The starting design is a 124-residue nanobody (VHH) set against a bacterial stress-response A/B barrel domain-containing protein.

Target sequence: MINHIVLLKCRADIAEQQLSNLFCSLHDLVEKIPGLQSCTSGSNCSPEGMNRGYSHAFYMHFCSEQSRDAYLTHPQHEQVKLLIADALEKTKDNLLVMDF

Starting nanobody: QVQLVESVGGLVQPGDSLRLSCAASGPPPVPITYAWFRQVPGKEREFVSHINWRGKTNYADSVEGRFTISRDSAKRTVYLQMNTLAPEDTAAYYCAAGSVSTRDYDDPEYYDSWGQGTLVTVSS

Folding the sequences together gives this model.
């Protein structure tokens, strides 16, 4: 089982509809990509002030490391990566990924 | 957190139809999935139907063809149209909402908001 966590620094000027389309498209992948078991997402709601500019996150649960690896190169995932890139601030540290 | 309130259920005869509604309030997660579950006293909650953010629906085998789930995004309301009701459909019906996308749409664990439930009785 792999927990795939992605933190995003989304552009401050992003339209609400564009952001909604991004997260709906990420959630669509659960039924399109074998071995992707679940997807959760949302905006930062921590009161601690320790988010370091990361405004949003999504979390995916994979049944295996092999399923996670296949996801990373899956054509349906490649389409969503374009939506992610368009939503992000233009900085080098705009995305943080942790698997465990 | 989304709050859910079901319409009043009812007492009906076999073969009758009944429409339940569920009004959602509070900040919704995006995306959001809605479901109906039912429970006979002394039994575990049973999946009835679900509708996702794209309007895709799934049904328990026991209700497929008789029940229809739908949603009205403008009214933030979810409906369950129940046709050809039978005594076996007697239960408390619960509206549920979830922010987790999963193929296990029939597992109540993946729904984090629940209505209070409404009783539907189909007499013999």
């Amino acid at each position: 089982m792999i927990n795939h966590i992605v933190l995003l620094k989304c552009r401050a000027d992003i339209a609400e509809q564009q952001l909604s389309n991004l997260f709906c498209s990420l959630h669509d992948l659960v039924e399109k990509i074998p071995g992707l078991q679940s997807c959760t997402s949302g905006s930062n709601c921590s009161p601690e002030g320790m988010n370091r500019g990361y405004s949003h996150a999504f979390y995916m649960h994979f049944c295996s490391e092999q399923s996670r690896d296949a996801y990373l190169t899956h054509p349906q995932h490649e389409q969503v990566k374009l939506l992610i890139a368009d939503a992000l601030e233009k900085t080098k540290d705009n995305l943080l990924v942790m698997d465990f | 957190q989304v709050q859910l309130v079901e319409s009043v259920g009812g007492l009906v005869q076999p073969g009758d139809s009944l429409r339940l509604s569920c009004a959602a309030s509070g900040p919704p997660p995006v995306p959001i999935t809605y479901a109906w579950f039912r429970q006979v006293p002394g039994k575990e909650r049973e999946f009835v139907s679900h509708i996702n953010w794209r309007g895709k629906t799934n049904y328990a085998d026991s209700v497929e063809g008789r029940f229809t789930i739908s949603r009205d995004s403008a009214k933030r309301t979810v409906y369950l149209q129940m046709n050809t009701l039978a005594p076996e459909d007697t239960a408390a019906y619960y509206c549920a909402a979830g922010s987790v996308s999963t193929r296990d749409y029939d597992d109540p664990e993946y729904y984090d908001s629940w209505g209070q439930g409404t009783l539907v009785t189909v007499s013999s």

Residues are numbered sequentially along each chain, not by an antibody scheme. All structures and binding effects described here are predicted by computation; none has been measured.

The nanobody lies across a target helix and a neighboring strand. In CDR1, V30 and P31 rest on helix residues S20, F23, C24 and H27. In CDR2, W53 covers target C24 and H27, while R54 and K56 pair with the acidic D28 and E31. CDR3 reaches the strand at target C39 and the backbone just beyond the helix. Each mutant is built from, and compared with, the parent, meaning the best design so far. Substitutions always belong to the nanobody.

## Mutant 1: V30F, K56N, T102I

Nanobody V30 packs against target S20, K56 forms a salt bridge with target E31, and T102 only grazes the target. The calculation strongly disfavors this mutant and finds no reliable pose. Losing the charge pair may matter, but the three effects cannot be separated.

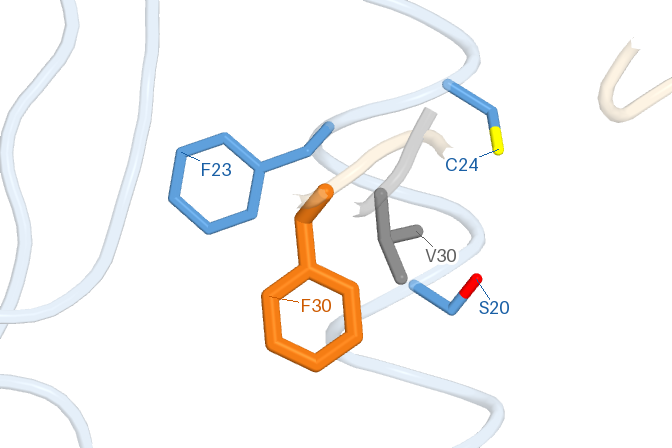
V30F beside target S20, F23 and C24, with the old side chain gray, the new one orange and target residues blue. Dashes in these pictures mark polar contacts in a single prediction; the description keeps to bonds found in a majority of the models.

## Mutant 2: K56H

Here only the lysine that pairs with target E31 changes. The substitution is predicted to be severely damaging, leaving the placement of the nanobody uncertain. Histidine is shorter and mostly uncharged at neutral pH, so it probably cannot maintain the salt bridge.

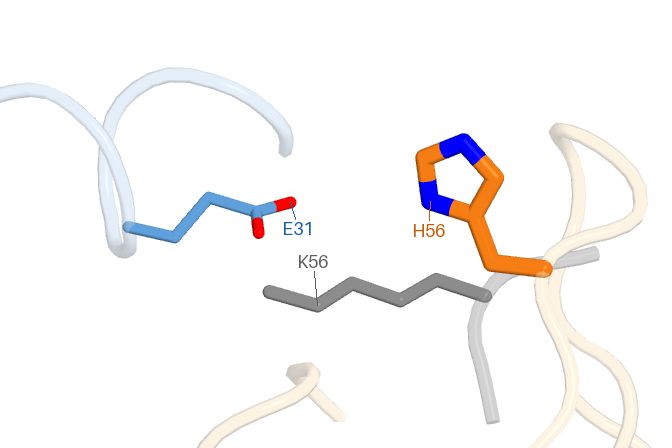
K56H next to target E31.

## Mutant 3: P31M

P31 sits against target F23, C24 and H27. Methionine in its place is computed to be highly unfavorable, and no dependable pose emerges. A long, flexible side chain may suit this helix surface less well than a compact one.

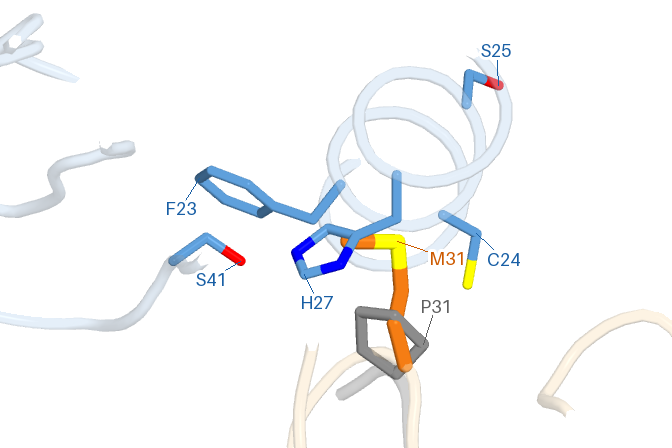
P31M laid onto the parent's pose, with target F23, C24, H27 and S41.

## Mutant 4: R54Y

R54 forms a salt bridge with target D28. Tyrosine is heavily disfavored by the calculation, which cannot place the nanobody with confidence. The likely cost is the positive charge, which a neutral ring cannot offer the aspartate.

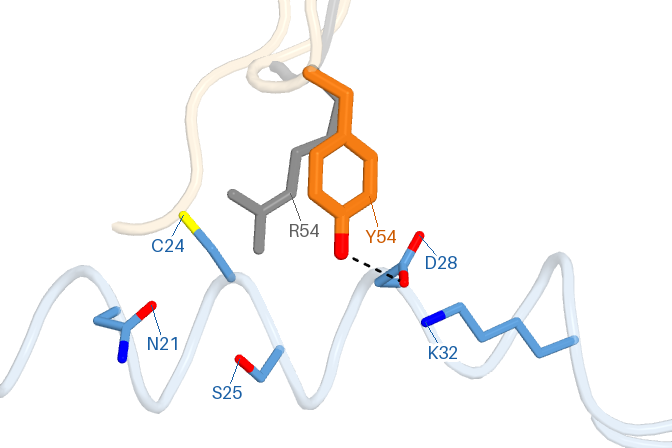
R54Y near target C24, S25 and D28.

## Mutant 5: R103F

R103 hydrogen-bonds to the backbone of target V30, I33 and L36 and packs against that valine. The exchange is predicted to be very damaging. F103 lies against target V30 and E31, but the hydrogen bonds vanish and nanobody S101 loses touch with target V30. Exposed carbonyls at the end of a helix welcome hydrogen-bond donors, and phenylalanine's side chain has none, which plausibly explains the loss.

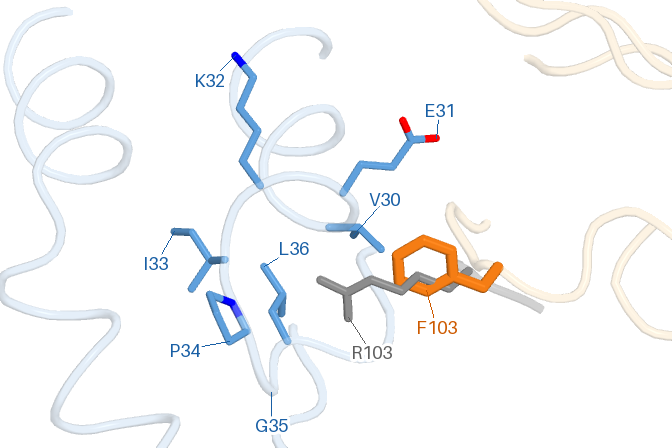
R103F beside target V30, E31, I33 and L36.

## Mutant 6: R54L, S101A, R103K

The two arginines hold target D28 and the backbone beyond the helix. S101 hydrogen-bonds to target H27, packs on H27 and V30, and pairs backbone to backbone with C39. Together the substitutions are computed to be deeply unfavorable, with no trustworthy pose. Three polar contacts are disturbed at once, so this says little about lysine alone at 103.

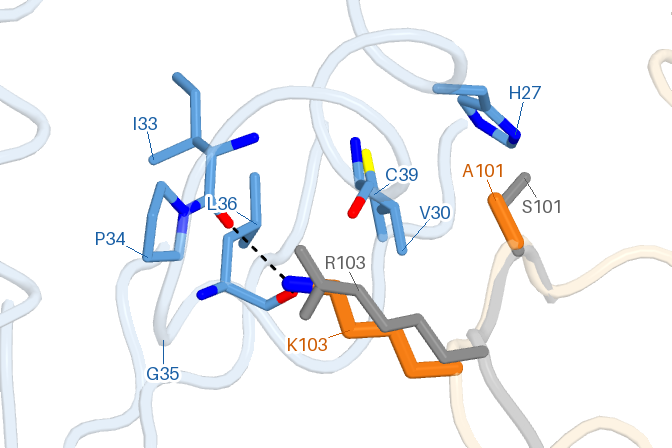
R103K and S101A with target H27, V30, I33, L36 and C39.

## Mutant 7: W53M, R54N, S101V

W53 covers target C24 and H27 and hydrogen-bonds to D28, the partner of R54, while S101 bonds to target H27. The calculation disfavors the combination by a wide margin. M53 touches only C24, N54 trades the salt bridge for a hydrogen bond, and V101 keeps its packing and backbone pairing but loses the bond to H27. CDR1 also gives up target S20, F23 and C24. New backbone bonds from CDR3 to the strand apparently cannot offset the looser hold on the helix.

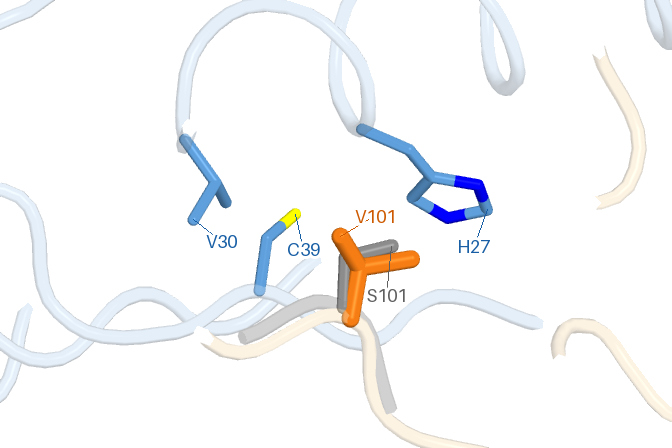
S101V among target H27, V30 and C39.

## Mutant 8: S101L

This mutant alters only the serine lodged among target H27, V30 and C39. Leucine is predicted to be highly damaging, and the model settles on no convincing pose. It lacks the hydroxyl that bonds to H27, and its bulk may crowd the backbone pairing with C39.

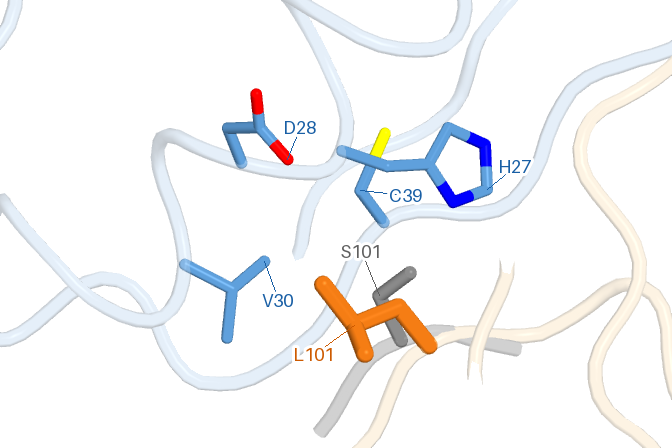
S101L with target H27, D28, V30 and C39.

## Mutant 9: R54L

The arginine paired with target D28 now becomes leucine on its own. The result is computed to be strongly unfavorable. L54 leaves D28 and leans on target E31. Nanobody R103 gains contact with target Q37, but P31, W53 and S101 each lose some helix packing. As with tyrosine, the missing positive charge is the likely cause.

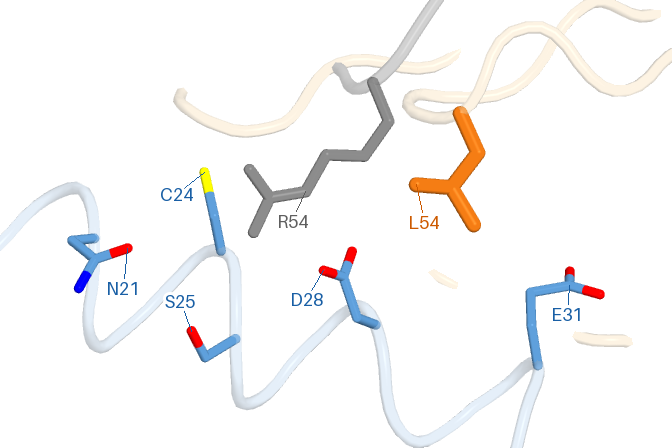
R54L near target C24, D28 and E31.

## Mutant 10: W53Y, S99N, V100T

W53 packs on target C24 and H27 and bonds to D28, whereas S99 and V100 merely brush the strand around target C39 and T40. This set is predicted to be advantageous, and all three substitutions pass into the new parent.

Y53 keeps tryptophan's contacts and adds hydrogen bonds to the backbone of target H27 and D28. N99 bonds to the backbone of target S41 through both its main chain and its side chain, and T100 bonds to target T40. Nanobody S101 and R103 stop packing on target V30, and R103 loses its bond to I33. The added hydrogen bonds seem to outweigh these losses, though no single substitution can be credited.

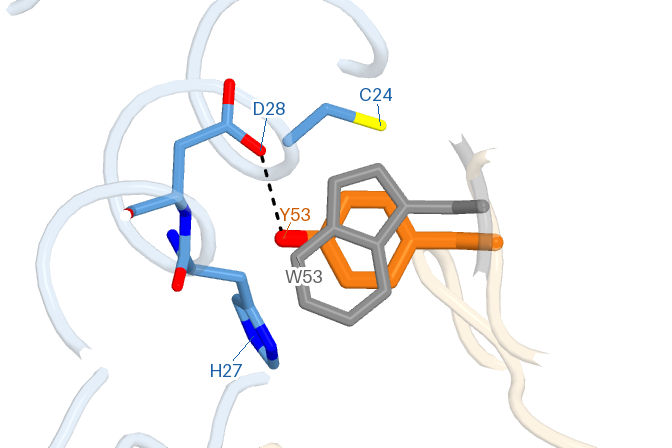
W53Y against target C24, H27 and D28.

## Mutant 11: P31F, Y53H, R103Y

P31 and Y53 share target C24 and H27, and R103 now bonds to the backbone of target V30 and L36. The trio is sharply disfavored by the calculation and yields no credible pose. Without one, there are no contacts to show which ring is responsible.

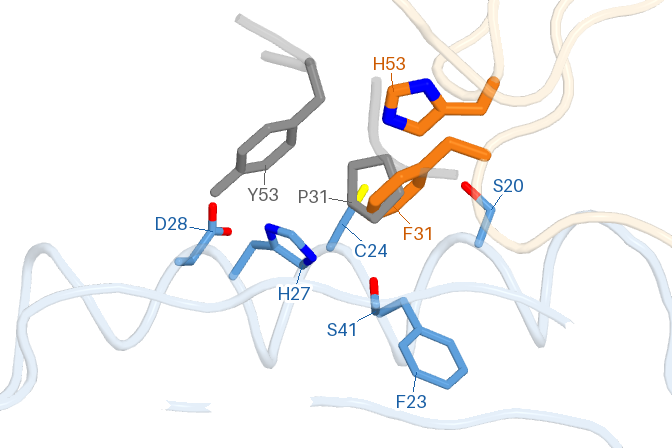
P31F and Y53H with target F23, C24, H27 and D28.

## Mutant 12: Y53H, S101Y, R103F

Y53 and S101 both hydrogen-bond to target H27, and R103 holds the backbone beyond the helix. A large penalty is computed for this unfavorable set, and its pose is unresolved. The outcome agrees with the earlier results for R103F and for a bulky residue at 101, without isolating either.

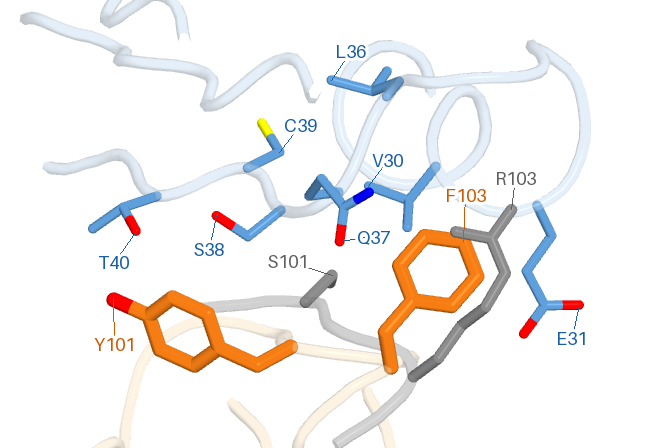
S101Y and R103F laid onto the parent's pose, with target V30, E31, L36 and C39.

## Mutant 13: T100L

T100 hydrogen-bonds to target T40. Swapping it for leucine is predicted to be very damaging. L100 packs on T40 without bonding to it, and a new backbone bond from nanobody N99 to target H27 does not compensate. This spot on the strand appears to prefer a small polar partner to a larger hydrophobic one.

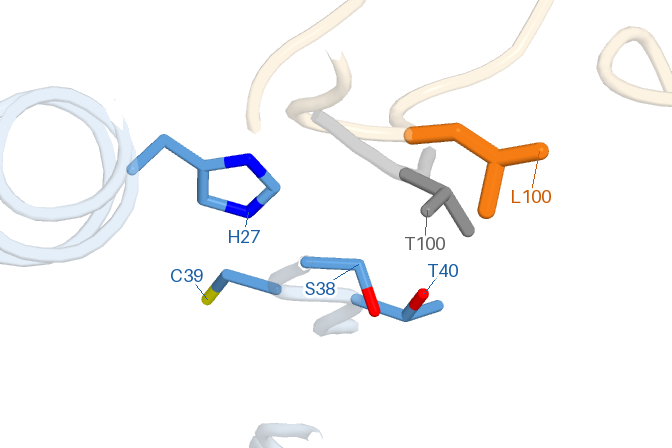
T100L beside target S38, C39 and T40.

## Mutant 14: P31I

P31 still rests on target F23, C24 and H27. Isoleucine is favored by the calculation, so this mutant becomes the parent. I31 touches the same three residues, nanobody V30 moves from target S20 to F23, and R54 adds packing to its salt bridge with D28. Hydrophobicity alone cannot explain the gain, given the result for methionine. More likely, a compact, branched side chain fits this patch and lets its neighbors settle.

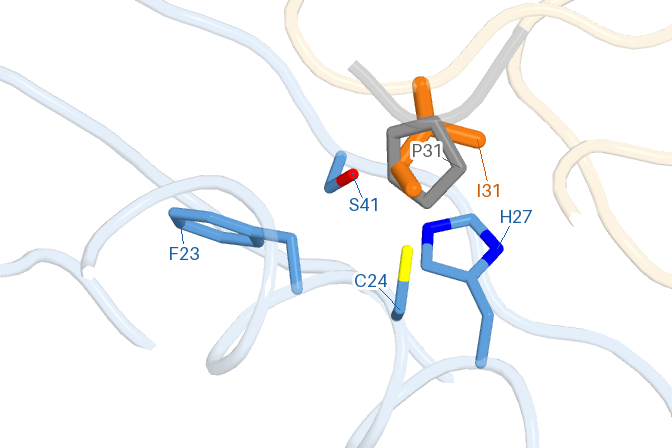
P31I against target F23, C24 and H27.

## Mutant 15: Y53L, R103H, Y110F

Y53 packs and hydrogen-bonds along the helix, R103 bonds to the backbone of target V30 and L36, and Y110 skims target S38. The mutant is computed to be far less favorable than its parent. L53 keeps the packing but none of the hydrogen bonds. H103 retains the bond to V30 and exchanges L36 for Q37, while F110 makes no lasting contact. CDR1 picks up target E16 but lets go of F23 and C24, suggesting that the nanobody has shifted on the helix.

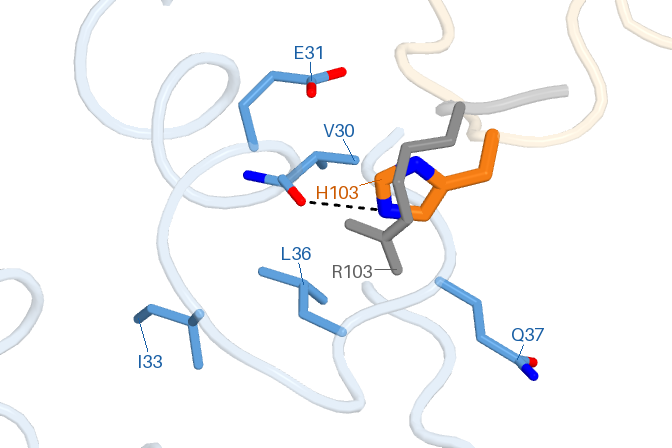
R103H with target V30, L36 and Q37.

## Mutant 16: Y53H, S101W, R103N

In the parent, Y53 bonds to target H27 and D28, S101 to H27 and C39, and R103 to V30 and L36. These substitutions are predicted to be severely damaging. H53 still packs on the helix and bonds to D28. W101 keeps the C39 pairing but leaves H27 for target V30 and E31, and N103 turns to target Q37. CDR1 again loses F23 and C24, so the new contacts probably come at the expense of the overall fit.

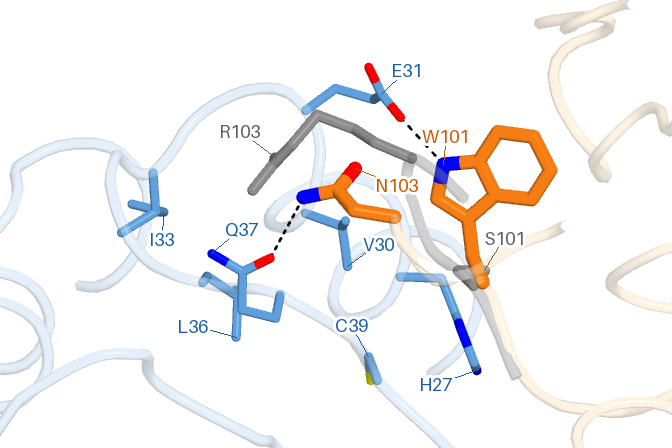
S101W and R103N with target H27, V30, E31, Q37 and C39.

## Mutant 17: S101T

S101 bonds to target H27 and pairs with the backbone of C39. Threonine is predicted to be tolerated, with essentially no change, and the parent is retained. T101 preserves both interactions and adds packing on target V30. Unlike leucine, it stays small and keeps the hydroxyl, which likely explains why it is accepted.

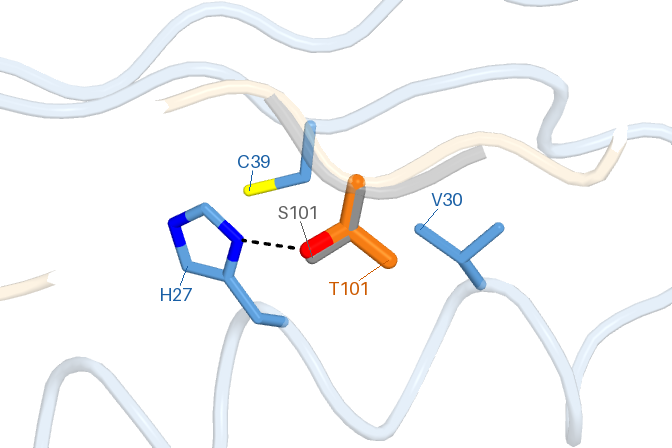
S101T among target H27, V30 and C39.

## What the target wants from a binder

The best design is mutant 14, carrying P31I, W53Y, S99N and V100T. It is computed to be far more favorable than the start, and its interface is modelled with confidence.

Final nanobody: QVQLVESVGGLVQPGDSLRLSCAASGPPPVIITYAWFRQVPGKEREFVSHINYRGKTNYADSVEGRFTISRDSAKRTVYLQMNTLAPEDTAAYYCAAGNTSTRDYDDPEYYDSWGQGTLVTVSS

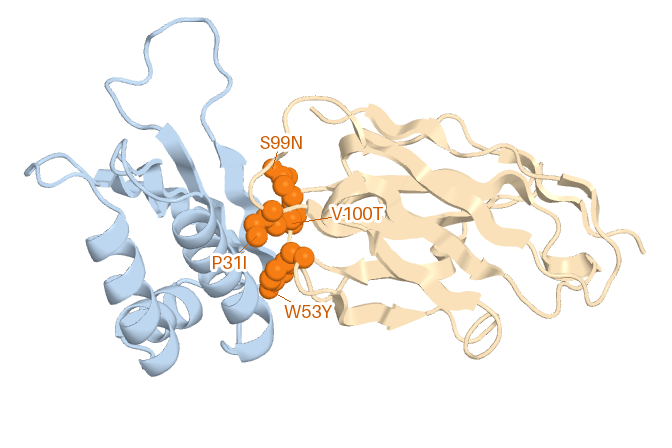
The final complex, with the target pale blue, the nanobody pale orange and side chains that differ from the start as orange spheres.

On the helix, the predictions favor compact hydrophobic residues over target F23, C24 and H27, supplied by nanobody V30 and I31. Beside them, tyrosine at 53 both packs and hydrogen-bonds, although it was never tested alone. Target D28 and E31 call for long, positively charged partners, here R54 and K56.

Along the strand, the predictions favor polar residues: N99 facing target S41, T100 facing T40, and serine or threonine at 101, bonding to H27 while its backbone pairs with C39. The backbone of target V30 and L36 is best served by arginine at 103.

The changes predicted to weaken binding are removing either salt bridge, putting methionine at 31, replacing the hydroxyl residues at 100 or 101 with leucine, and trading R103 for a nonpolar ring. New contacts elsewhere do not make up for these losses in the models.